# Fitting a minibinder to an acidic helix of an acyl carrier protein

A surface that mixes carboxylates with exposed hydrocarbon asks two things of a binder. The nonpolar side chains need covering, while the acids beside them are costly to strip of water unless they receive a polar partner. This was the problem posed by an acyl carrier protein from Paracoccaceae.

Target sequence: MPEVEHTLRNLTAKILSVESDRISREASFAEGLGIDSLDSVELQMAYEEAFEIEITDSDAGRLVTFGQAVDHVRSLLAAQGPSSPEGEERTAA

Starting minibinder, 65 residues: SNESKLEQIPKIIEEYEVFKKLAASEDKEAKREALRILRKIREELKSFTPEEKEVVLKLLEILFQ

All structures were computed, and each change in binding reflects how a structure prediction model rated that variant's interface, with nothing measured.

The starting binder used three helices. Y16, F19 and A23 on helix 1, L35 and L38 on helix 2, and L57 on helix 3 covered a strip that included the target's L38, V41 and M45. Around it, binder K28, R32, R42 and K53 paired with target E52, E49, D39 and D36, respectively. Each trial mutated the current lead, the best design up to that point, and was compared with it.

## The C-terminal part of helix 2

Trial 1 introduced K46Y, which was predicted to be tolerated, with no real gain or loss. Neither residue touched the target consistently, and although binder L35 picked up a contact with target E42, the starting design remained the lead.

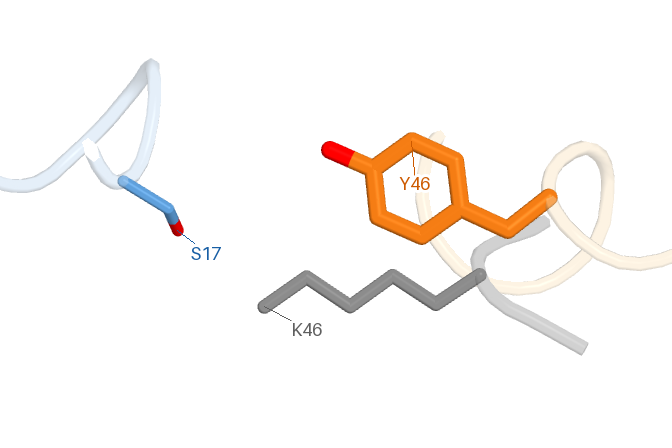
K46Y near target S17, with the old side chain in gray, the new one in orange and target residues in blue. The close-ups each come from a single predicted structure, whose polar contacts are dashed; the text counts only contacts that most of the models share.

In trial 2, R42A gave a better predicted binder and became the current lead. The arginine had lain against target I15, hydrogen-bonded to its backbone and formed a salt bridge with D39. Alanine only grazed target L38 and E42, while binder R39 gained a contact with E42. Perhaps the bulky guanidinium had cost more in fit than its interactions repaid.

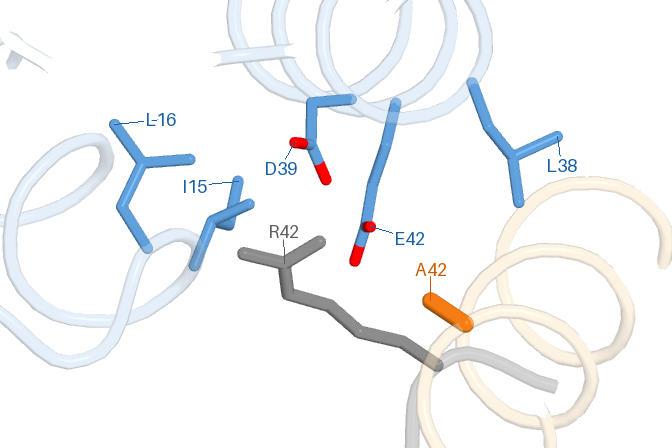
R42A with target I15, L38, D39 and E42.

## Helix 1 and the charged rim

The F19H mutation of trial 3 was predicted to be severely damaging. Phenylalanine had rested on target M45, and with histidine the binder could not be placed reliably. A smaller, polar ring is probably a poor cover for methionine's nonpolar side chain.

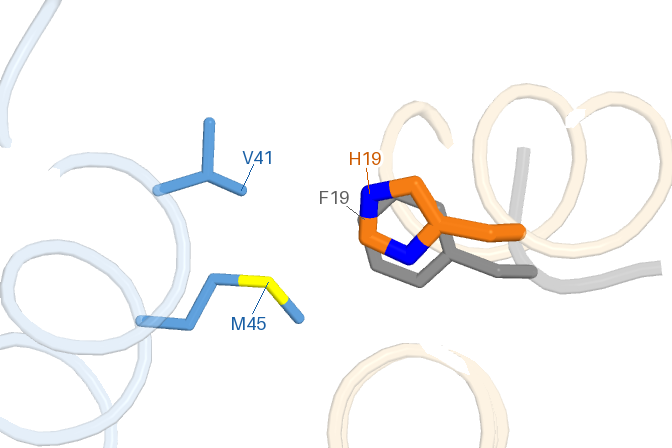
F19H with target V41 and M45.

For E3M, in trial 4, the predicted effect was neutral and the lead was unchanged. This position near the start of helix 1 had no lasting contact with the target as either residue.

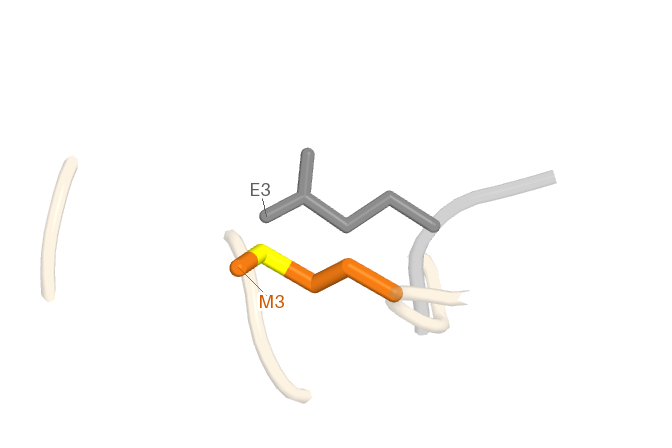
E3M, with the old binder overlaid on the new pose and no target residue near enough to draw.

Trial 5 combined R32Y+E61Q, and the predicted effect was strongly negative. No dependable binding mode emerged. Binder R32 had formed a salt bridge with target E49, whereas E61 on helix 3 had no regular partner. Losing the ion pair is the likelier cause, though the mutations were not separated.

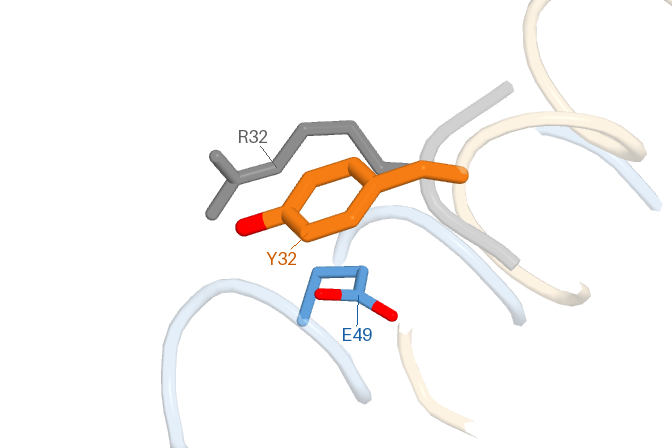
R32Y, from R32Y+E61Q, with target E49.

With F19Q, trial 6 produced a much poorer predicted binder, whose position on the target was uncertain. Glutamine offered target M45 a flexible, polar amide in place of a flat hydrophobic face, reinforcing the inference from histidine.

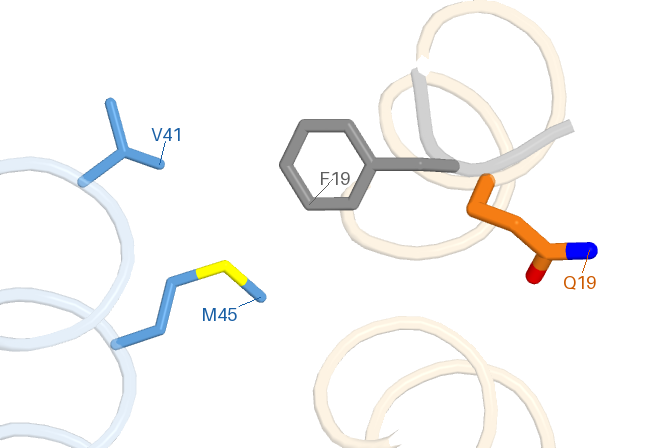
F19Q overlaid on the earlier design's pose, with target V41 and M45.

## Helix 2 and the loop before it

Trial 7 paired E26G+A42K, and the predicted effect was negative. Loop position 26 stayed clear of the target. Unlike the alanine, K42 packed against target L38 and made salt bridges with D39 and E42. Binder K31 also paired with target E48, and both K31 and L35 came against E49. However, binder F19 lost target M45 and L57 lost D36. The new ion pairs may have come at the expense of packing, but neither mutation could be singled out.

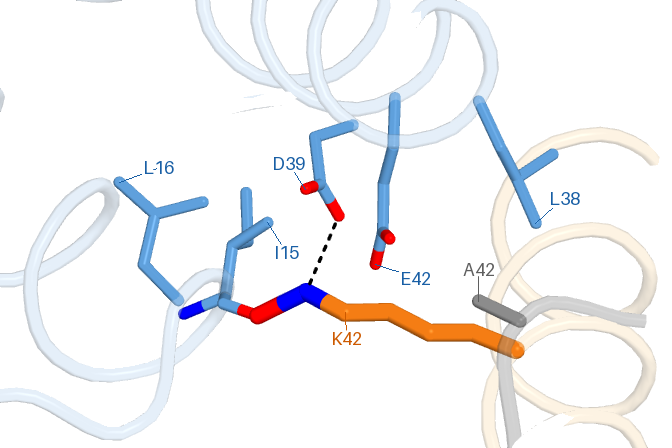
A42K, from E26G+A42K, with target I15, L38, D39 and E42.

K31E, in trial 8, was predicted to be damaging. The lysine had only brushed target M45; the glutamate found no stable contact, and the binder sat differently. Reversing a charge near so acidic a surface plausibly disfavored the earlier arrangement.

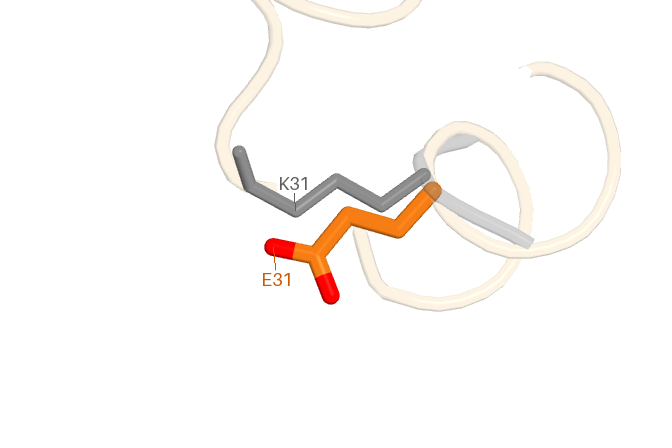
K31E, with the old binder overlaid on the new pose and no target residue within drawing range.

## Over the hydrophobic strip

Trial 9 made L38M in the binder, with a strongly negative predicted effect. The leucine had nestled among target L38, V41 and E42, and methionine left the complex without a well-defined arrangement. Since both are hydrophobic, leucine's compact, branched shape probably mattered.

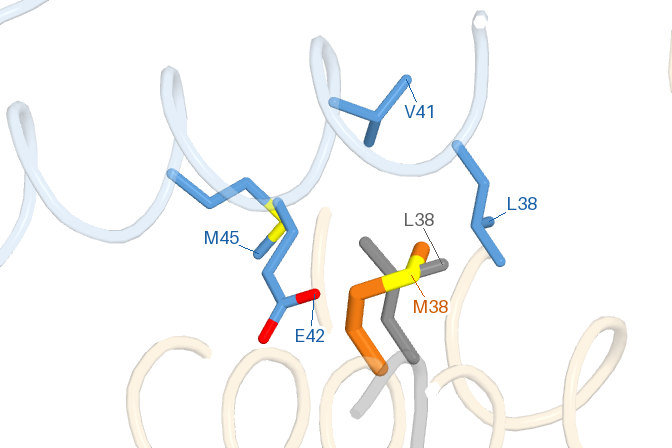
Binder L38M with target L38, V41, E42 and M45.

In trial 10, Y16I was predicted to be highly damaging. The binder could no longer be docked with confidence, although the tyrosine had made only glancing contact with target L38. So small a contact did not explain the result.

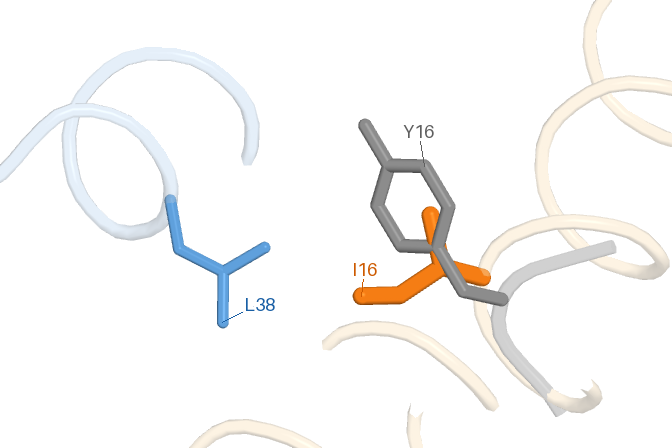
Y16I overlaid on the earlier design's pose, with target L38.

F19Y made a poorer predicted binder in trial 11. Tyrosine still lay on target M45, and the decline was milder than with histidine or glutamine. The six-membered ring apparently preserved the packing, while the hydroxyl added unwelcome polarity or bulk.

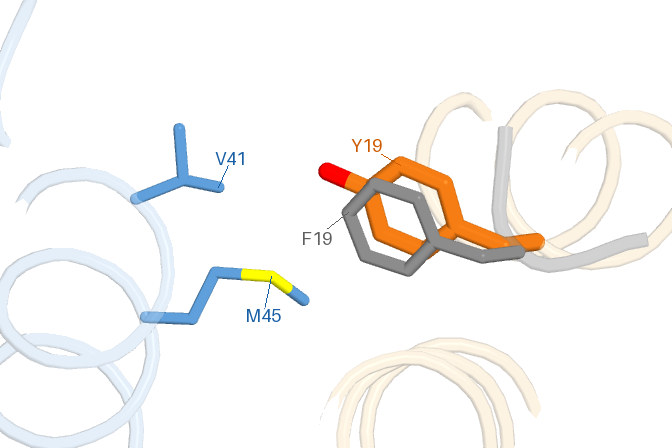
F19Y with target V41 and M45.

Trial 12 brought together Y16M+R32F, which was predicted to be very damaging. No reliable complex was obtained. The pair removed both the tyrosine at the edge of target L38 and the arginine that paired with target E49. Each position had already featured in a large decline, so either could have been responsible.

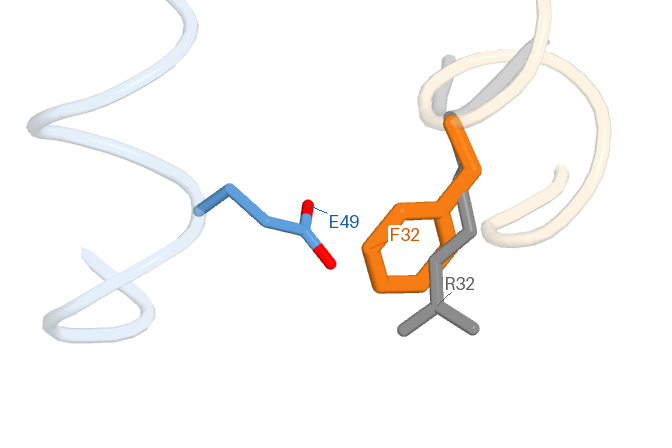
R32F, from Y16M+R32F, with target E49.

The predicted effect of L57K, in trial 13, was sharply negative. This helix 3 leucine had packed against target D36 and L38, and with lysine the binder's placement became uncertain. A nearby aspartate might seem to invite a positive charge, but covering the target's leucine appeared to matter more.

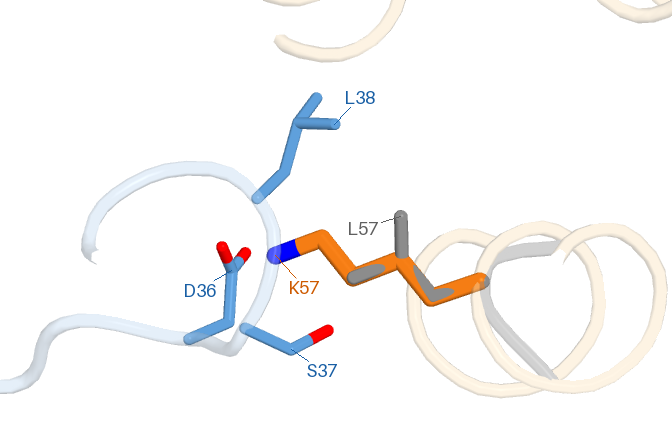
L57K overlaid on the earlier design's pose, with target D36, S37 and L38.

## Along the face of helix 2

Trial 14 placed L38E in the binder and gave a poorer predicted binder. The pose shifted, and in place of leucine's packing on target L38, V41 and E42, a carboxylate now sat close to that of E42. Repulsion and lost hydrophobic contact probably both contributed, though the contacts did not explain why methionine had fared worse.

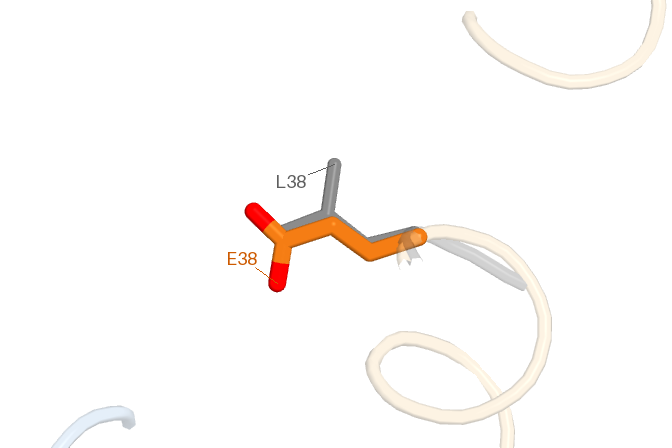
Binder L38E, with the old binder overlaid on the new pose and no target residue close enough to show.

In trial 15, A34G+A42K was predicted to be strongly advantageous, and it became the current lead. Glycine gave up alanine's faint contact with target M45, and binder L35 lost its contact with target A46. K42 again reached beyond alanine to pack on target L38 and form salt bridges with D39 and E42.

Lysine suits such a spot, with a hydrocarbon stem for the leucine and a charged tip for the acids. Yet it had made the same contacts in trial 7 with the opposite outcome, so the accompanying mutation mattered. Removing the methyl at position 34 may have let the helices settle better, but neither mutation was tested alone.

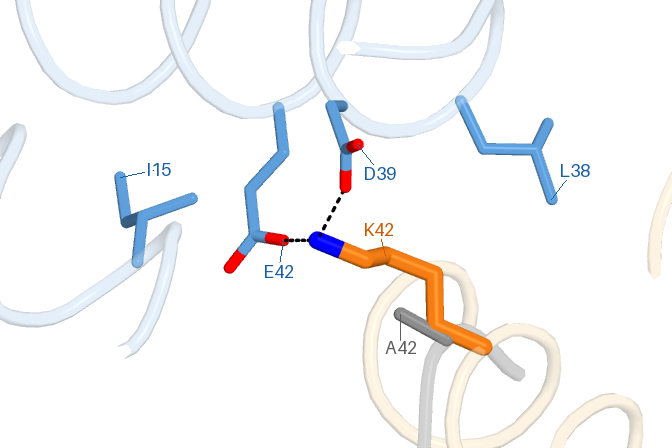
A42K, from A34G+A42K, with target I15, L38, D39 and E42.

L35R followed in trial 16, with a negative predicted effect. Leucine had packed on target E42 and M45; arginine kept M45, exchanged E42 for A46 and formed a salt bridge with E49. Binder R32 already served that glutamate in the lead, so another cation may have added too little to replace the leucine's fit.

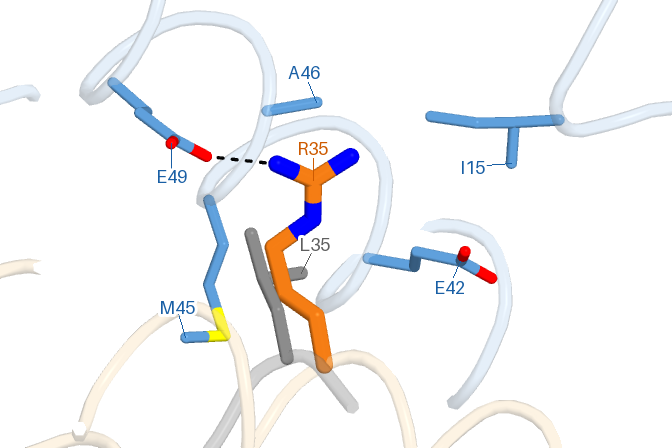
L35R with target E42, M45, A46 and E49.

## Around target L38 and M45

Trial 17 joined L38Y+L57K and yielded a far poorer predicted binder. Both of these binder leucines had covered target L38, and without them no trustworthy pose was found. Because L57K alone had been severely damaging in the previous lead, the tyrosine's share could not be judged.

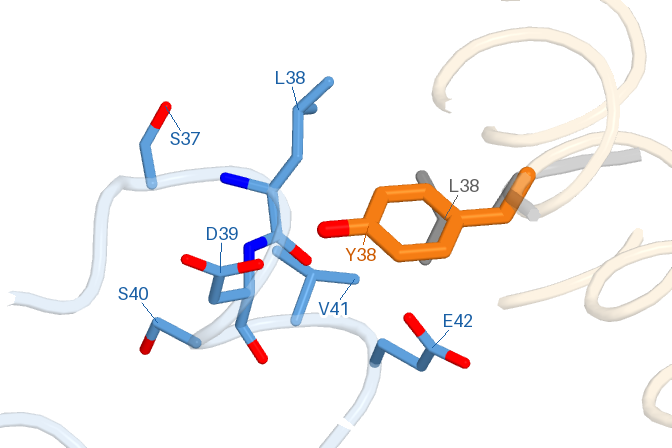
Binder L38Y, from L38Y+L57K, overlaid on the earlier design's pose, with target L38, D39, V41 and E42.

A23L, in trial 18, was predicted to be damaging. Both residues packed on target M45, so the larger side chain gained no new partner and may have crowded a space that a methyl already filled.

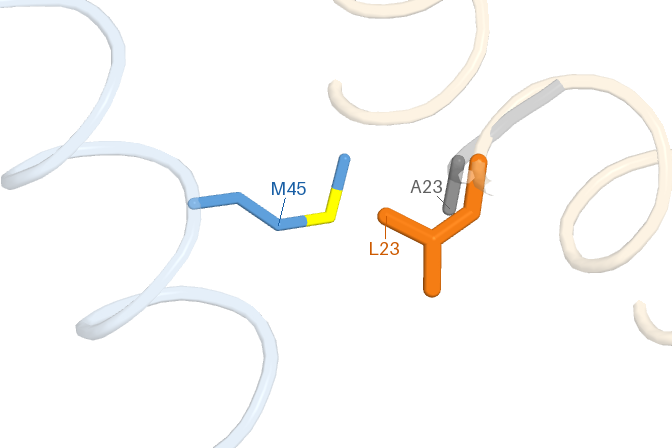
A23L with target M45.

For Y16N, in trial 19, the predicted effect was strongly negative. Asparagine lost the tyrosine's light contact with target L38, again too little to account for the decline. Taken with Y16I, this suggested that the ring might support the binder's own helix packing.

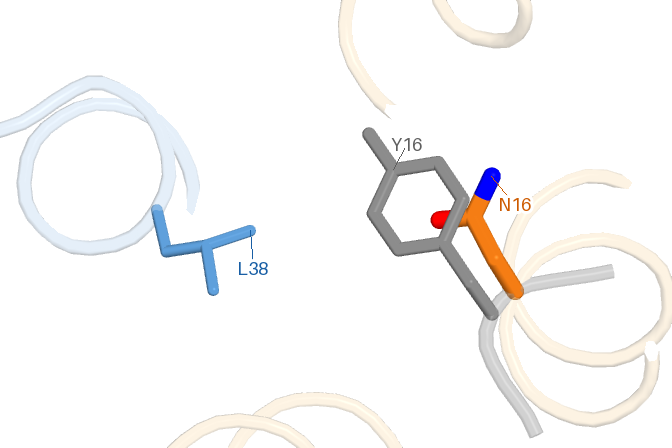
Y16N with target L38.

## What the site asks of a binder

The best design came from trial 15 and differed from the start by A34G+R42K, having passed through alanine at position 42. It was a far better predicted binder than the starting design, with a confidently modelled interface.

Final sequence: SNESKLEQIPKIIEEYEVFKKLAASEDKEAKREGLRILRKIKEELKSFTPEEKEVVLKLLEILFQ

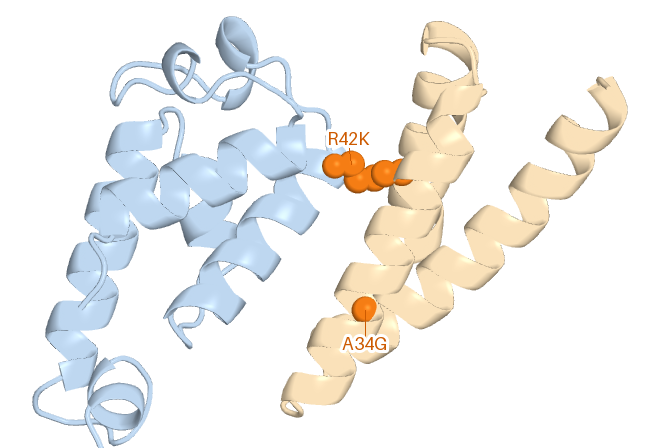
The final complex, with the target in pale blue, the binder in pale orange and side chains that differ from the start as orange spheres.

The predictions favor a closely fitted nonpolar center. In the binder, that means phenylalanine at 19 over target V41 and M45, a small alanine at 23, and leucines at 35, 38 and 57 along the strip from target M45 to L38. They also favor keeping binder Y16, despite its marginal contact.

Around that center, the favored design sets positive charges against the target's acids: K28 with E52, R32 with E49, R39 with E42, K42 with D39 and E42, and K53 with D36. Lysine at 42 is favored in combination with glycine at 34, and the individual worth of these salt bridges remains unestablished.

The predictions argue against polar groups at binder position 19, extra bulk at 23, acids at 31 or 38, methionine at 38, and trading the leucines at 35 or 57 for cations, even with a target carboxylate close by.